Our target was TsaE, a tRNA threonylcarbamoyladenosine biosynthesis protein from Marispirochaeta. The site was a helix near its N-terminus, together with neighbouring strands and loops, and the binder was a nanobody.

The target sequence: MNSHRCSSPEETISFGRSVGASLTAGDIVSLEGSLGAGKTTMAKGIIEALGVAETVTSPTFTIISEYSGRLPVYHMDLYRIEDEEELIHLGIDEIIYAGGISIIEWIDRLPELPSRYLRVLLEVVQPSGDRLVTVETIEGPSPS

The starting nanobody: EVQLVESGGGLVQAGGSLRLSCVASGITVEENMLAWYRQPPGNERDWVATIYRESAGYADSVKGRFTVSRDNAKNTLYLQMNSLEPEDTATYYCWDLFSGIWGQGTLVTVSS

Numbering runs sequentially along each chain, with no antibody scheme. All structures and outcomes here were computed rather than measured, and real binding may differ.

At the start, the nanobody's framework and CDR2 lay against the target helix around S18 and A21. CDR3 reached target H4, F15 and V19, and both loops met target L118 on a nearby strand. Each change was made on the best design so far, which we call the reference.

## Trial 1: T50L

We begin in CDR2, where T50, hydrogen-bonded to the backbone of target S18, became leucine. The reference was predicted to be the better binder by far. The variant could not be placed reliably, perhaps because leucine brought extra bulk and no hydroxyl for that bond.

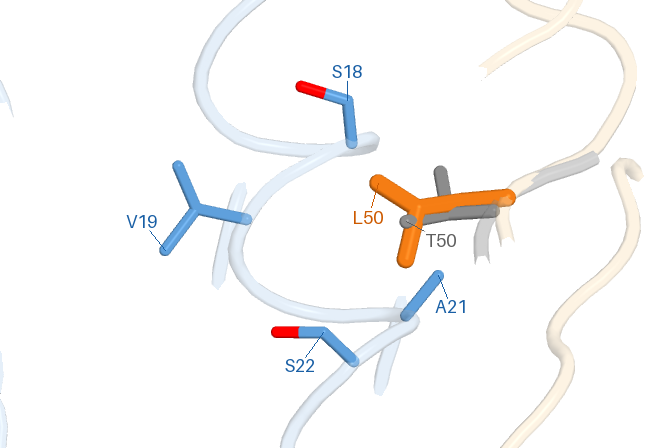
T50L is shown by target S18, V19, A21 and S22, with the old side chain gray, the new one orange and the target's residues blue. Only one of the repeated predictions is pictured each time, with dashes for its possible hydrogen bonds; only those that persist from model to model count as bonds in the text.

## Trial 2: Y52T

Nearby, CDR2's Y52 rested against target L118 and was changed to threonine. The prediction: probable impairment, and a large one. No dependable binding arrangement emerged. Threonine was probably too short to cover the surface that the ring had covered.

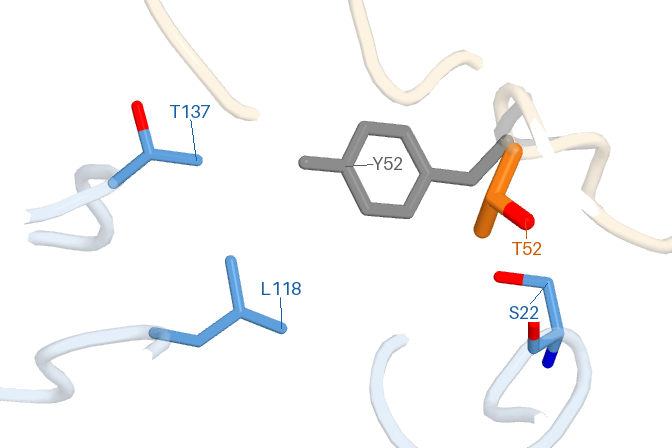
Y52T is laid onto the earlier design's pose, beside target S22, L118 and T137.

## Trial 3: G57M

G57 of CDR2, which only grazed target A21, became methionine. Per the model, binding moved sharply downward from the reference, and the nanobody's placement became uncertain. So faint a contact explains little, though glycine may have allowed a close approach or a particular backbone shape.

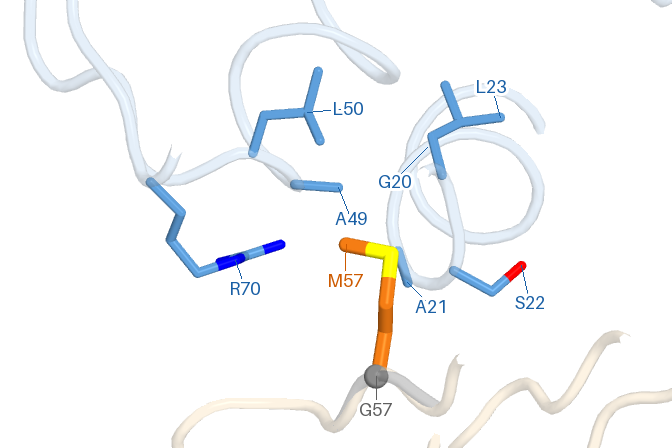
G57M is laid onto the earlier design's pose, near target G20, A21, S22 and L23.

## Trial 4: S55W

Tryptophan replaced CDR2's S55, which sat against target S22. This variant was expected to fall far short of the reference in binding. It had no well-defined position on the target, plausibly because the end of the helix left too little room for an indole ring.

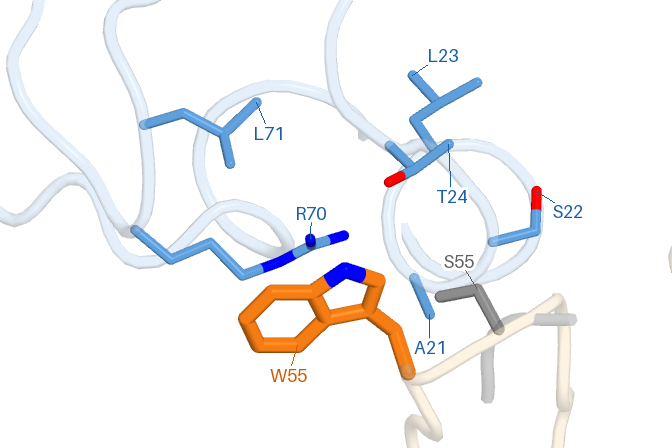
S55W is shown with target A21, S22, L23 and T24.

## Trial 5: L97S

Over in CDR3, L97 leaned on target V19 and was changed to serine. The complex was predicted to be much less stable, and its geometry was unresolved. A small polar side chain presumably could not replace leucine's hydrophobic contact. The starting design remained the reference.

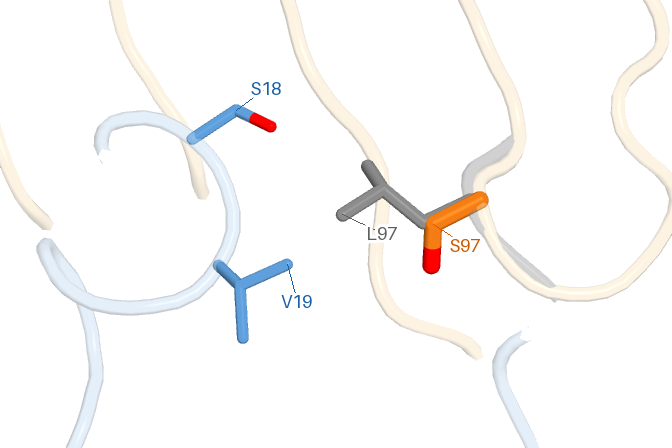
L97S is laid onto the earlier design's pose, beside target S18 and V19.

## Trial 6: S99Q

CDR3's S99, whose backbone hydrogen-bonded to target N2, became glutamine. Afterwards, the nanobody was modelled as holding on more tightly than the reference, and the change was carried forward. Q99 merely brushed target M1 and N2, so its contacts did not explain the gain.

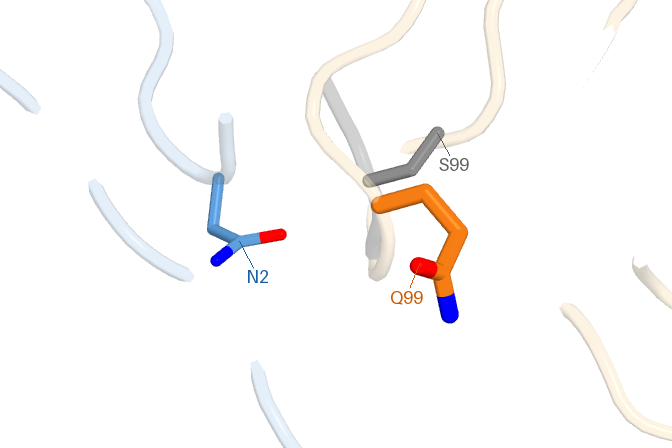
S99Q is shown beside target N2.

## Trial 7: Y52K

In the new reference, binder Y52 hydrogen-bonded to target T137. With lysine in its place, the prediction left the reference as much the better binder. No trustworthy complex emerged. Lysine can donate hydrogen bonds too, so the missing feature may have been the flat aromatic surface.

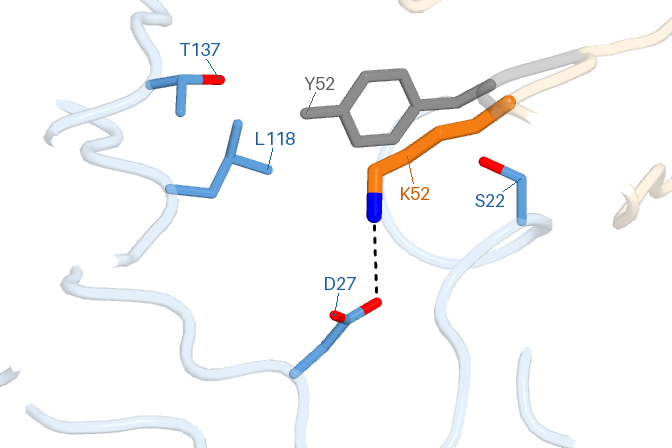
Y52K is shown among target S22, D27, L118 and T137.

## Trial 8: Y52W

The same tyrosine, with its bond to target T137, was next changed to tryptophan. The computed verdict: probable improvement, so Y52W joined S99Q in the reference. W52 lay against target L118, suggesting that a broad ring on this hydrophobic patch was worth more than the tyrosine's hydrogen bond.

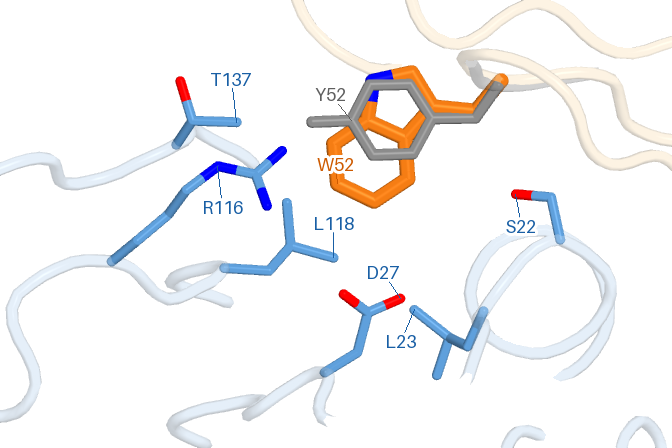
Y52W is shown among target S22, L23, L118 and T137.

## Trial 9: F98Y

F98 of CDR3, nestled against target L118 and V135, became tyrosine. Relative to the reference, modelled binding dropped steeply, and the variant found no convincing fit. The only addition was a hydroxyl, which may have been awkward to accommodate beside these nonpolar side chains.

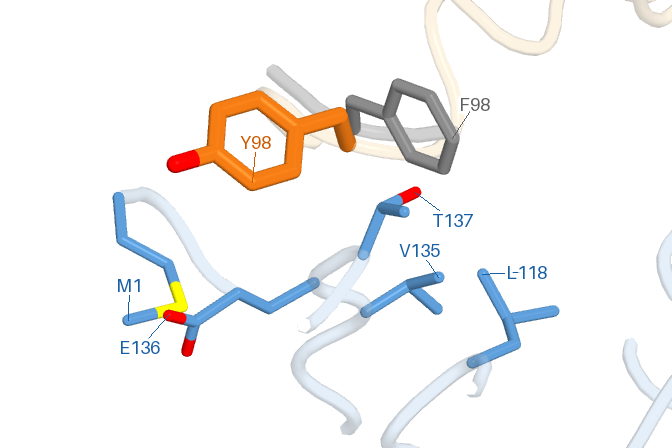
F98Y is shown with target L118, V135, E136 and T137.

## Trial 10: W52L

Leucine replaced binder W52, which had been resting on target L118. The variant was expected to bind far less well than the reference. L52 only skimmed target S22, although CDR1's M33 gained contact with target V19. Being hydrophobic was apparently insufficient here without an aromatic ring's reach and breadth.

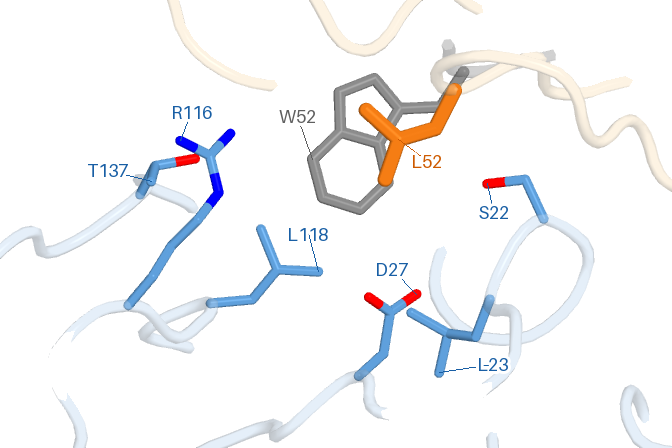
W52L is shown among target S22, L23, L118 and T137.

## Trial 11: W95F

CDR3's W95, in contact with target H4 and F15, became phenylalanine. With this change the complex was predicted to be more stable, and the variant became the reference. F95 kept both partners, while binder L97 now reached target F15 as well. The smaller ring may have let its neighbour settle closer.

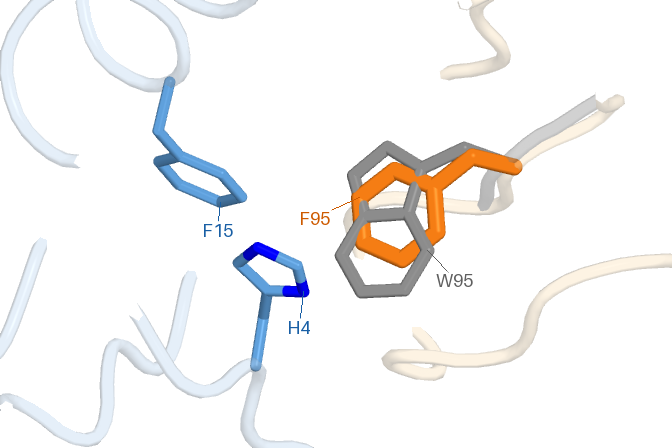
W95F is shown beside target H4 and F15.

## Trial 12: R53E

CDR2's R53 formed a salt bridge with target D27 but also sat near the positive charge of target R116. After a change to glutamate, the nanobody's predicted hold was looser than the reference's.

E53 paired with target R116, binder W52 gained contact with target L23, and the backbone of binder Q99 bonded to target N2. Those gains apparently did not repay the lost bridge, perhaps because glutamate also put a negative charge near D27.

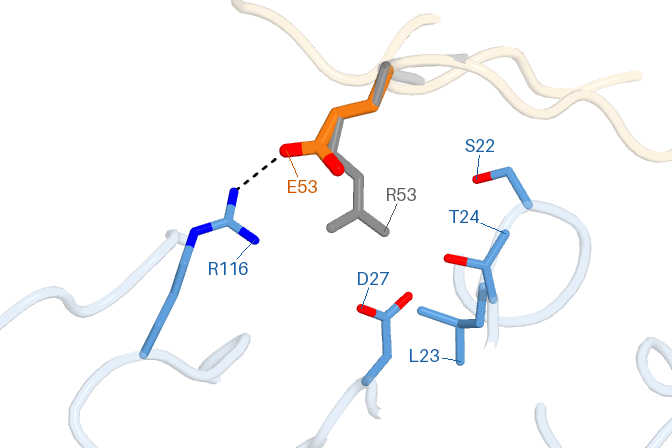
R53E is shown with target L23, D27 and R116.

## Trial 13: T50M

Binder T50, pressed against target S18 and bonded to its backbone, became methionine. The reference was predicted to outperform this variant by a wide margin.

M50 touched target S18, A21 and S22 but made no hydrogen bond. Binder M33 shifted from target L118 to V19, while binder E44 and W52 met target E11 and S22, respectively. As with leucine, a larger nonpolar side chain seemed a poor trade for threonine's compact hydrogen-bonding one.

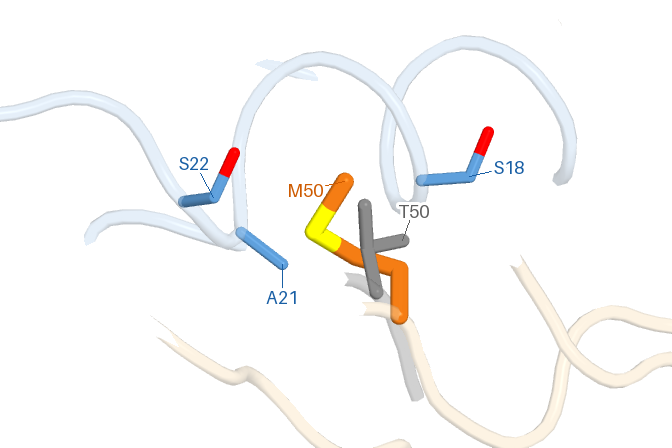
T50M is shown against target S18, A21 and S22.

## Trial 14: F98G

By now binder F98 lay across target L118, V135, E136 and T137, and it was changed to glycine. The forecast: probable severe impairment. The complex could not be modelled with confidence. Removing the ring likely emptied a packing site and may also have loosened CDR3.

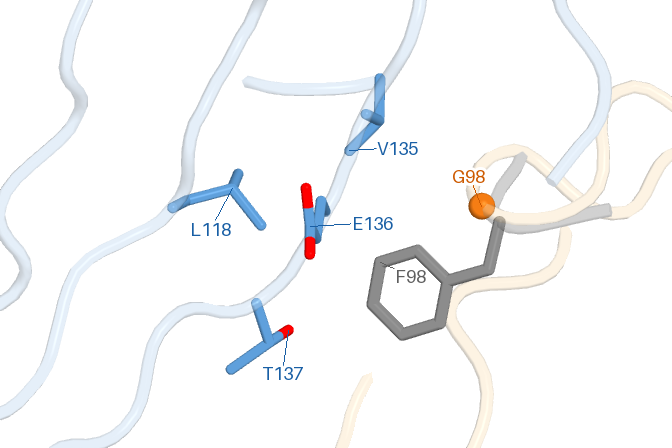
F98G is shown with target L118, V135, E136 and T137.

## Trial 15: R53W

Binder R53, bridged to target D27 and close to target R116, became tryptophan. According to the model, binding declined relative to the reference. W53 made only glancing contact with R116. Like glutamate, it removed the repulsion between the arginines but surrendered the D27 bridge, which probably mattered more.

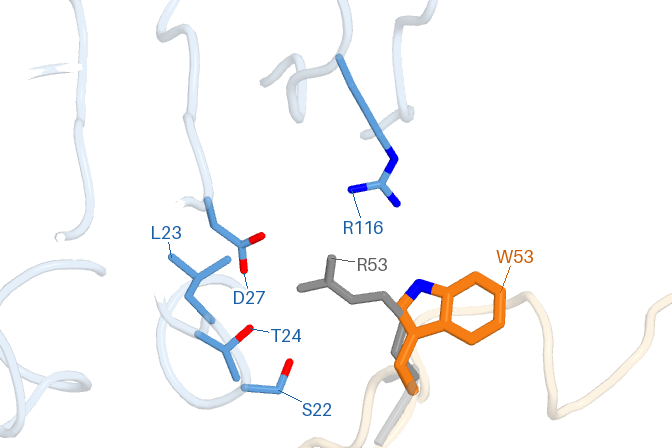
R53W is shown with target T24, D27 and R116.

## Trial 16: F98Y with F95 present

Tyrosine again replaced binder F98, which spanned target L118, V135, E136 and T137 in a reference now carrying W95F. The variant was expected to fall short of the reference in binding, though the gap was smaller than in trial 9.

Y98 stayed against target V135 and E136 and hydrogen-bonded to T137, but left L118. Binder M33 and W52 gained contact with target V19 and L23, respectively. Accommodating the hydroxyl may have cost more in hydrophobic packing than its bond returned.

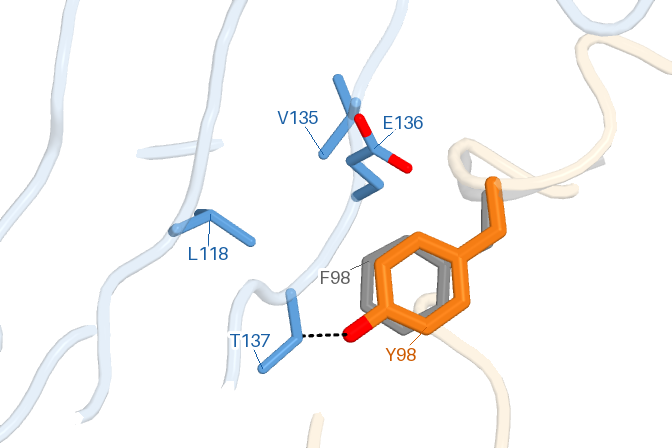
F98Y is shown beside target L118, V135, E136 and T137.

## What this target wants from a binder

The best design carried S99Q, Y52W and W95F. It was predicted to bind far better than the start, and its interface was modelled with confidence.

Its sequence: EVQLVESGGGLVQAGGSLRLSCVASGITVEENMLAWYRQPPGNERDWVATIWRESAGYADSVKGRFTVSRDNAKNTLYLQMNSLEPEDTATYYCFDLFQGIWGQGTLVTVSS

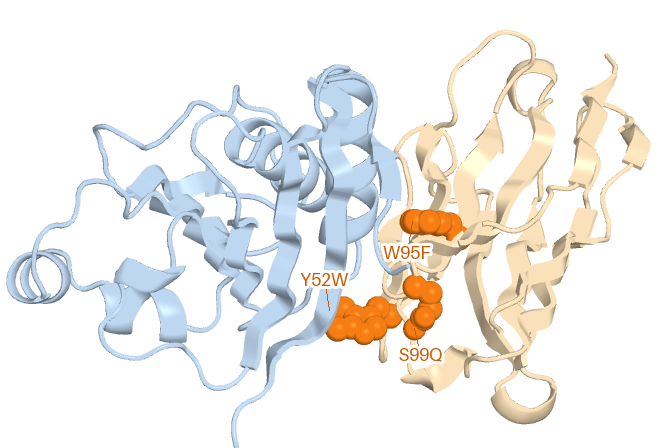
The whole final complex is shown with the target pale blue, the binder pale orange and the side chains that differ from the start as orange spheres.

So what did the predictions favor? Along the target helix, they favored small binder residues: T50 bonding to the backbone of target S18, S55 to that of target S22, and glycine at 57. Framework Y37 and W47 also lined this helix, and W102 met target H4, though none of these was varied.

On the hydrophobic surfaces, they favored closely matched shapes: tryptophan at 52 and phenylalanine at 98 around target L118 and T137, phenylalanine at 95 against target H4 and F15, and leucine at 97 against target F15 and V19. They also preferred arginine at 53, paired with target D27, and glutamine over serine at 99, for reasons that remained unclear.

The changes to avoid, by these predictions, were added bulk at 50, 55 or 57, a non-aromatic residue at 52, serine at 97, tyrosine or glycine at 98, and giving up the salt bridge to D27. Several variants gained contacts and still fared worse, which suggests that keeping the particular interactions above mattered more than simply adding new ones.